Designing a minibinder against a bacterial MmcQ-like protein

A phenylalanine stands out from one of the target's helices, offering a binder a broad, nonpolar ring. Near it lie a second phenylalanine and an isoleucine, with glutamates and lysines further out. The target is a bacterial MmcQ-like protein, and the starting binder was a helical miniprotein of 69 residues.

Target sequence: MQYQWIDKYCLSKKAAEKDYQIEWEATRYFVGGKIFAMVGGDKYKKSIITLKCEPIFGQFLRDENKNIVPGYHMNKKHWNSVYLEDDVPDNLLKQMIDMSYKLVLNSLSKKVQEEISKEI

Starting binder: SETLLEKMERAVARLIRQGKLDQADRLARLYEALRNRDLAAAVQVGLESEAAEGGSSSSFSSYLDDDDQ

The predicted pose of the binder on its target:
Amino acid sequence: MQYQWIDKYCLSKKAAEKDYQIEWEATRYFVGGKIFAMVGGDKYKKSIITLKCEPIFGQFLRDENKNIVPGYHMNKKHWNSVYLEDDVPDNLLKQMIDMSYKLVLNSLSKKVQEEISKEI
Amino acid sequence: SETLLEKMERAVARLIRQGKLDQADRLARLYEALRNRDLAAAVQVGLESEAAEGGSSSSFSSYLDDDDQ
Repeated sequence: MQYQWIDKYCLSKKAAEKDYQIEWEATRYFVGGKIFAMVGGDKYKKSIITLKCEPIFGQFLRDENKNIVPGYHMNKKHWNSVYLEDDVPDNLLKQMIDMSYKLVLNSLSKKVQEEISKEI
Repeated sequence: SETLLEKMERAVARLIRQGKLDQADRLARLYEALRNRDLAAAVQVGLESEAAEGGSSSSFSSYLDDDDQ
């Protein structure tokens, strides 16, 4: 299942935690109390992962991939949703997850970033 | 088929032709970062983009944006 490797990959990130938001039927992945990835359905119940991205890179990805759209439930400038039922390369998804995690991590206070960097 | 990096290179050229030089610069720096497997450099471009937008992270954390309803 596509979701099994994505779940493991997201949780492999340092200090990553997850919860399940019942009303959205979505699994949310956090670092330092902030979401870096969300896996669930869009309004048509199609499976998506929603990730943060640099806005110009996000626009480029959407221009090149019909399966990447502005983020569902999230700020549309910085977040993008990727349809998981289509043939999006795993290495692209991994790169998008990595970027999202790091952008969110670096947005945290320096104290929280330092606390996370000390986790072994 | 065309790789992600080849697509990015073509997109940078297109942005330059359109006179969108700031966007072209950001995408070119992302291209170089990804080509070198330098995630930190790629993230730095993203952080600079957020700083140029006024330095606030409020747009980044909104879960109550209901434009999907």

All structures and binding changes here were computed, not measured in the lab. Each round made substitutions in the best design so far and was compared with it.

1. With K7Y and D68T, computed binding went down sharply, and no reliable pose emerged. The binder's K7, in helix 1, had lain against target F60 and E64, while D68 in the tail had touched target Y72 and hydrogen-bonded to the H73 backbone. Lysine can offer its carbon chain to a ring and its charge to a nearby acid, a combination tyrosine lacks, though either substitution could have been responsible.

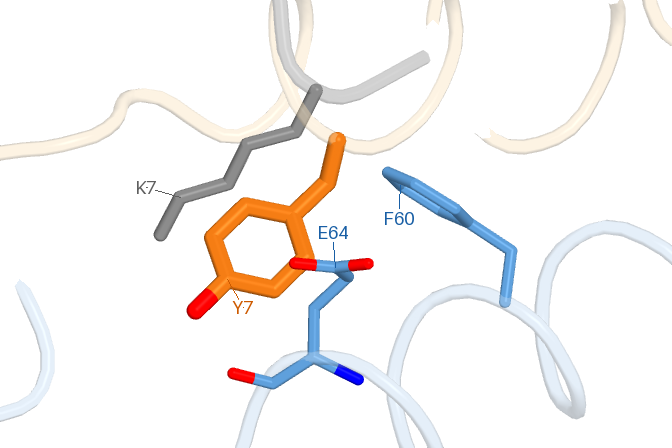
K7Y, overlaid on the earlier pose near target F60 and E64, with the old side chain gray, the new one orange and target residues blue. Each close-up shows one of several predicted models, with close polar atoms joined by dashes; a bond that most other predictions lack is treated as absent in the text.

2. K7R and R26Q were predicted to weaken binding greatly, leaving the pose uncertain. Arginine kept the positive charge at position 7, but with a broader tip. In helix 2, glutamine removed the charge that had paired R26 with target E54. Their separate effects could not be told apart.

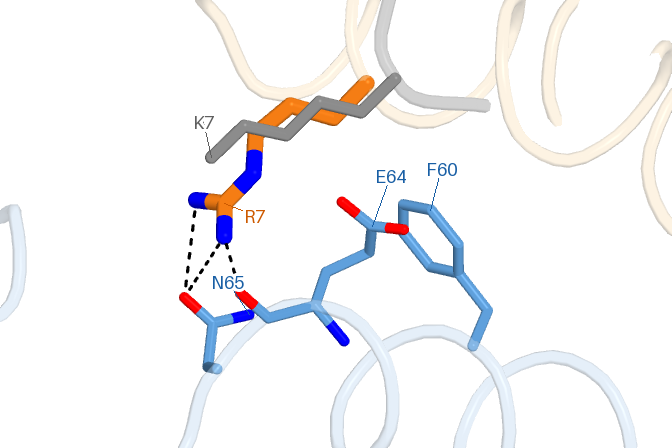
K7R beside target F60, E64 and N65.

3. E53D and S58N improved predicted binding and were carried forward. In helix 3, the shorter D53 kept the salt bridge to target K77 but lost a hydrogen bond to H78. In the loop, S58 had made no lasting contact, whereas N58 hydrogen-bonded to target K52 and S107, plausibly thanks to its longer reach. The binder's L47 also gained target L103, and the binder's own F60 moved from target W79 to W24.

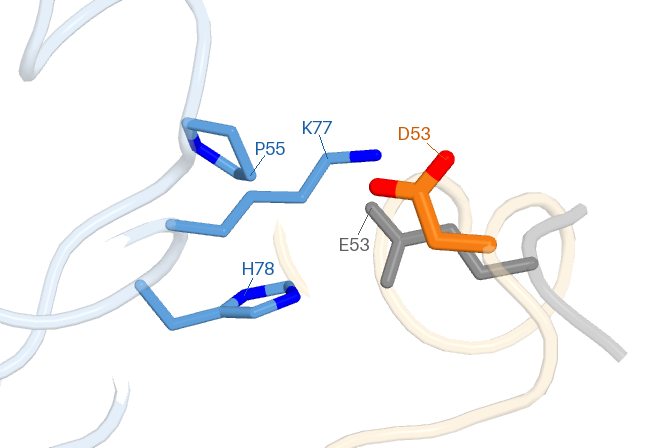
E53D with target P55, K77 and H78.

4. The pair K7Q and L27N was computed to be highly unfavorable, with no dependable pose. The binder's L27, in helix 2, had rested on both target F57 and F60. A polar amide is probably a poor partner for those rings, and position 7 lost its charge at the same time.

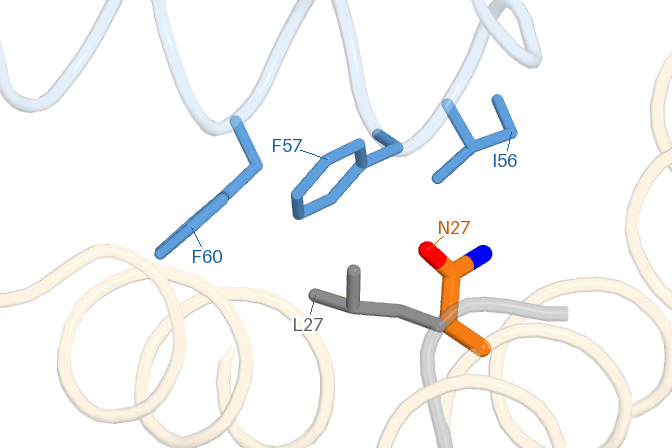
L27N overlaid on the earlier pose, near target I56, F57 and F60.

5. Computed binding went up with L4M and E50D, and both were kept. In helix 1, methionine covered target F60 as leucine had. In helix 3, D50 preserved the salt bridge to target K52 and added a hydrogen bond to H78, suggesting that a shorter acid suited this spot. Elsewhere, the binder's S56 gained a backbone hydrogen bond to target N75, while its R10 lost a salt bridge to target E64.

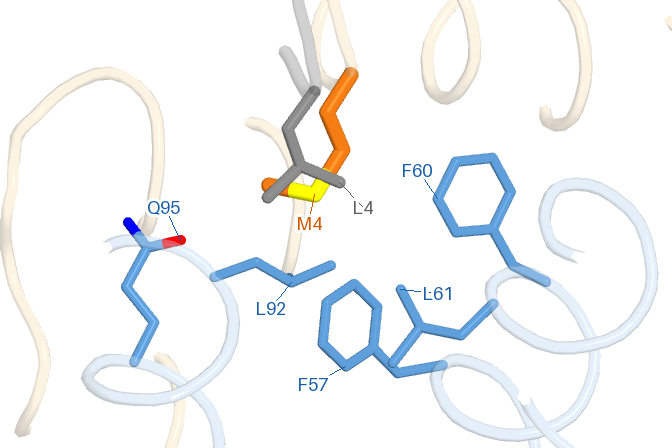
L4M among target F57, F60, L61, L92 and Q95.

6. K7V and S49L reduced predicted binding severely, and the binder had no clear placement. Valine is short and uncharged, so it probably could not span target F60 and E64 as lysine had. Leucine removed the hydroxyl through which S49, in helix 3, had hydrogen-bonded to target E54.

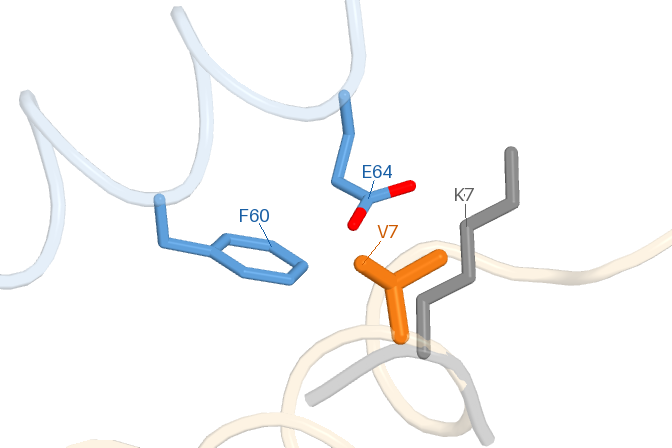
K7V overlaid on the earlier pose, by target F60 and E64.

7. After A42I and S62L, computed binding fell steeply. Position 42 in helix 3 only grazed target M99, before and after, and loop position 62 had no regular partner. However, the binder's V43 and L47 both lost target L103, with V43 picking up N106. The added bulk may have nudged helix 3 out of place.

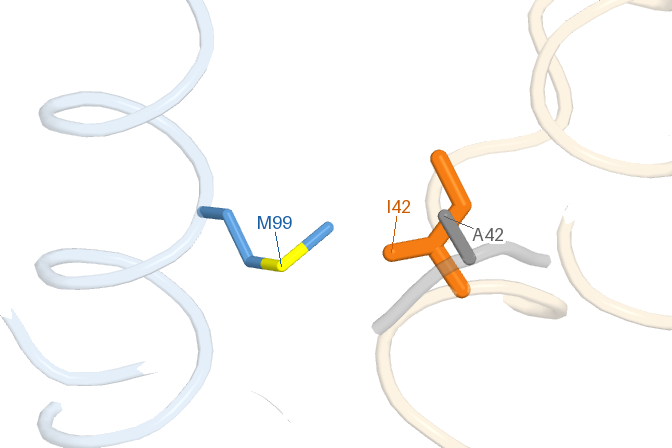
A42I next to target M99.

8. A42G and D65S were predicted to weaken binding heavily, and no trustworthy pose remained. A42 had offered little contact, but glycine tends to destabilize helices. The binder's D65, in helix 4, had touched target Y72, hydrogen-bonded to the H73 backbone and paired with K76, a salt bridge serine cannot make.

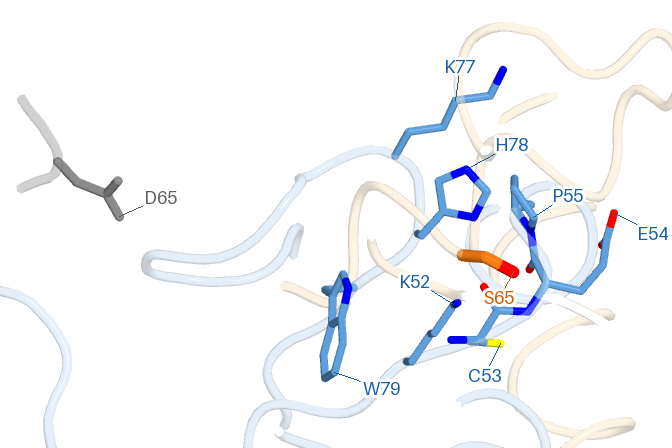
D65S overlaid on the earlier pose, with target residues including K52, E54, K77 and W79.

9. Predicted binding was much reduced by S49Y and D50V, with the pose unresolved. The binder's small S49 had fitted against target E54 and P55, where a tyrosine ring may have been too large. Valine could replace neither D50's salt bridge to target K52 nor its hydrogen bond to H78.

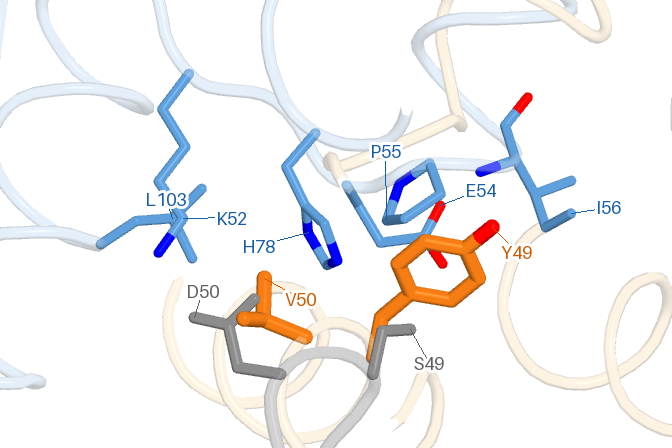
S49Y and D50V overlaid on the earlier pose, near target K52, E54, P55 and H78.

10. G46A and S61A were computed to be strongly unfavorable and gave no convincing pose. The binder's G46, in helix 3, had brushed target E54 and L103, perhaps leaving no room for even a methyl group. Loop residue S61 had hydrogen-bonded to the backbone of target H73 and M74, and losing its hydroxyl may have loosened that attachment.

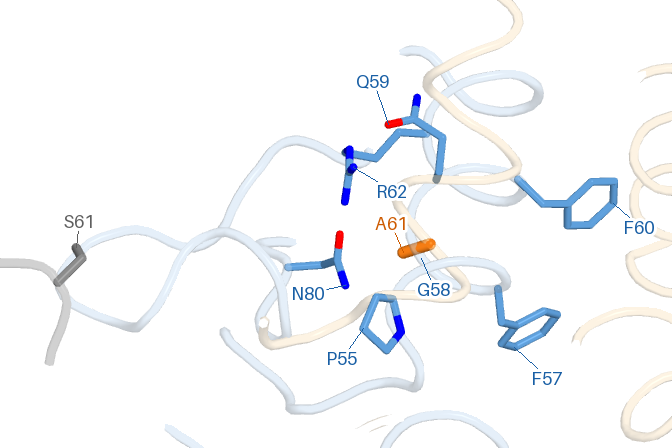
S61A overlaid on the earlier pose, with target residues including P55, F57 and F60.

11. D25R and L30I, both in helix 2, were predicted to strengthen binding and joined the best design so far. Position 25 had no persistent target contact with either side chain, and I30 lay on target E54 and F57 just as leucine had. The binder's V43 newly reached target M99, but the contacts did not fully explain the gain.

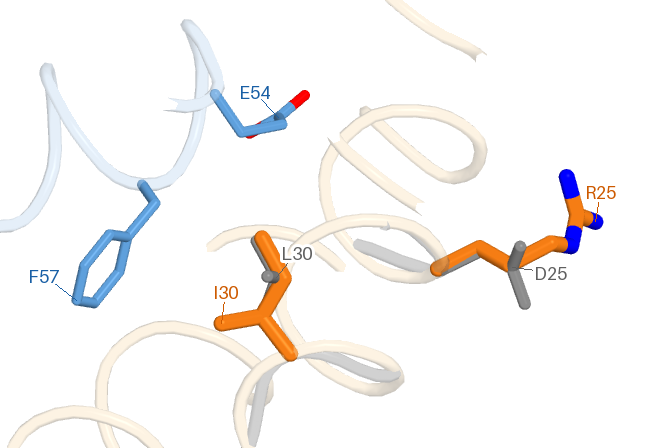
L30I and D25R, with target E54 and F57.

12. With K7H and L27Y, computed binding dropped a long way. The binder adopted a different pose, in which neither new residue held on to the target. Both old side chains had met target F60, and two rigid rings may have fitted there less well than lysine and leucine.

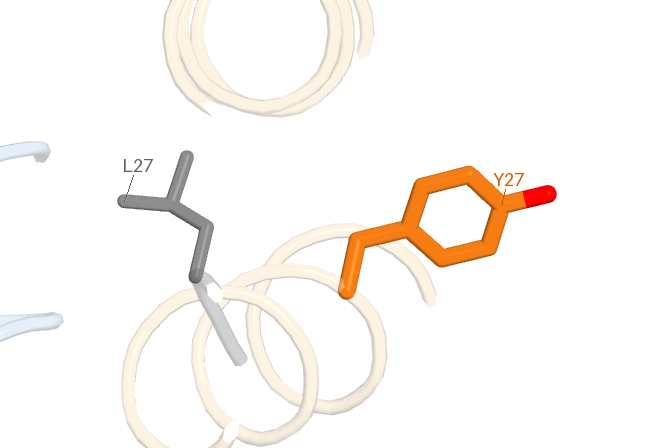
L27Y with the old binder overlaid on the new pose, and no target residue near enough to draw.

13. R26I and D65E left predicted binding essentially unchanged and were not kept. I26 gave up the salt bridge but packed against target E54 and I56, so that charge pair seemed dispensable here. The binder's D65 had by now only skimmed target H73 and K76. E65 made no stable contact, while the binder's D67 engaged target Y72, H73 and K76. Helix 3 lost some packing, possibly offsetting that gain.

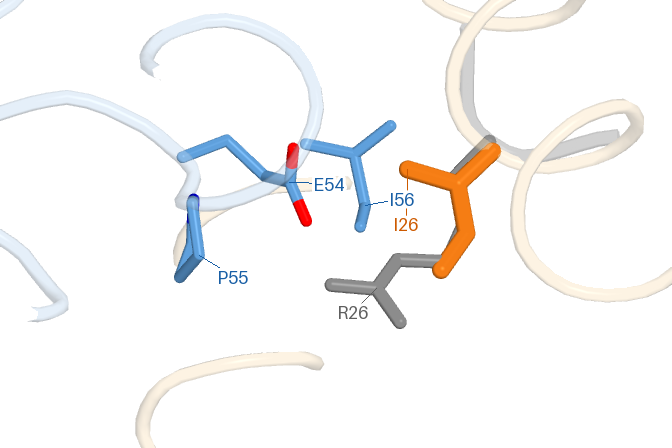
R26I beside target E54, P55 and I56.

14. Computed binding went far down with L27D and S56K, and no pose was well supported. Loop residue S56 had only lightly touched target N75. The likelier cause was aspartate replacing the leucine against target F57 and F60, since burying a charge is costly.

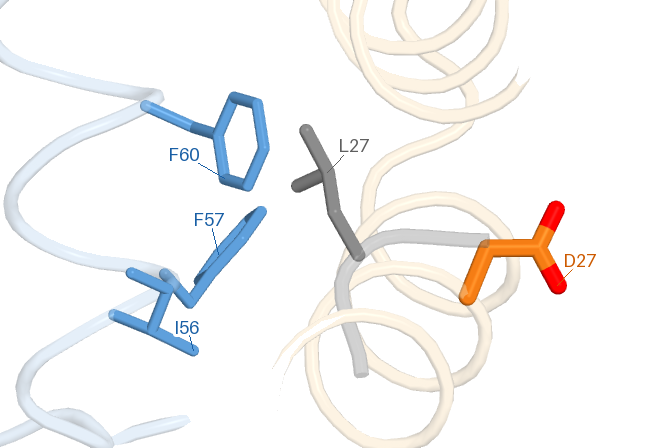
L27D near target I56, F57 and F60.

15. L27K and D50S were predicted to weaken binding. The pose changed, and neither new residue found a consistent partner. The binder had lost both its leucine on target F57 and F60 and its acid beside target K52 and H78, and either loss could have mattered.

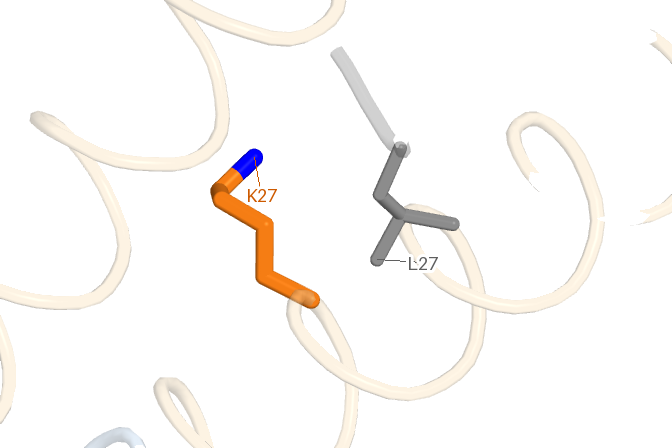
L27K with the old binder overlaid on the new pose, and no target residue within drawing range.

16. Predicted binding held about level with S59A and D65N, so neither was adopted. In the loop, S59 had grazed target M74 and N75, and A59 made a backbone hydrogen bond to N75, which needs no particular side chain. N65 lost only faint contacts with target H73 and K76.

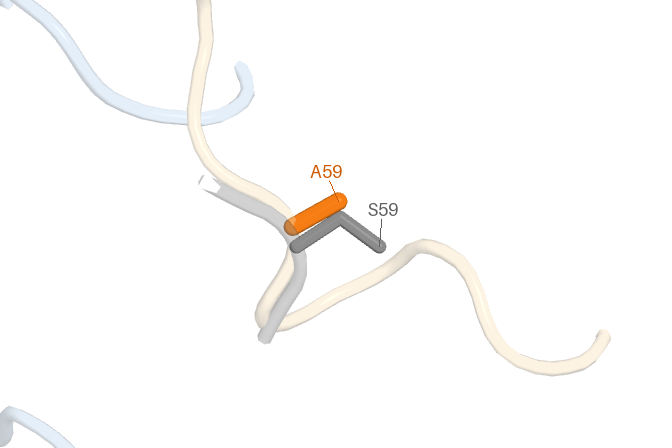
S59A, with no target residue close enough to show.

The best design overall came from round 11 and carried L4M, D25R, L30I, E50D, E53D and S58N. Its predicted binding was far better than the starting binder's, and its interface was modelled with confidence.

Final binder: SETMLEKMERAVARLIRQGKLDQARRLARIYEALRNRDLAAAVQVGLESDAADGGSSNSFSSYLDDDDQ

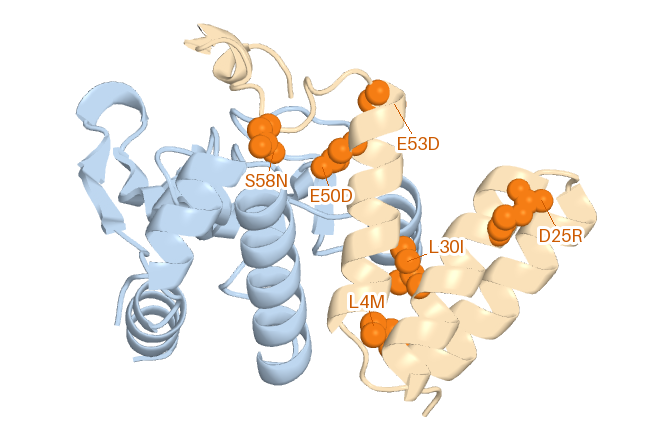
The final complex, with the target pale blue, the binder pale orange and side chains that differ from the start as orange spheres.

The predictions favored nonpolar cover for target F57 and F60, supplied by the binder's M4, M8, A11, L27, I30 and L34, with K7 spanning target F60 and E64. The binder's L39, V43 and L47 covered a second patch around target M99 and L103. For the polar region, the predictions favored short acids at binder positions 50 and 53, facing target K52, K77 and H78, an asparagine at 58 reaching target K52 and S107, and a small hydrogen-bonding serine at 49 beside target E54.

Substitutions always came in pairs, so no single one was isolated. Still, the predictions argued against replacing the binder's K7 or L27, removing the acid at 50, or adding bulk at 42, 46 or 49. Binder positions 26, 59 and 65 tolerated some changes in the later design.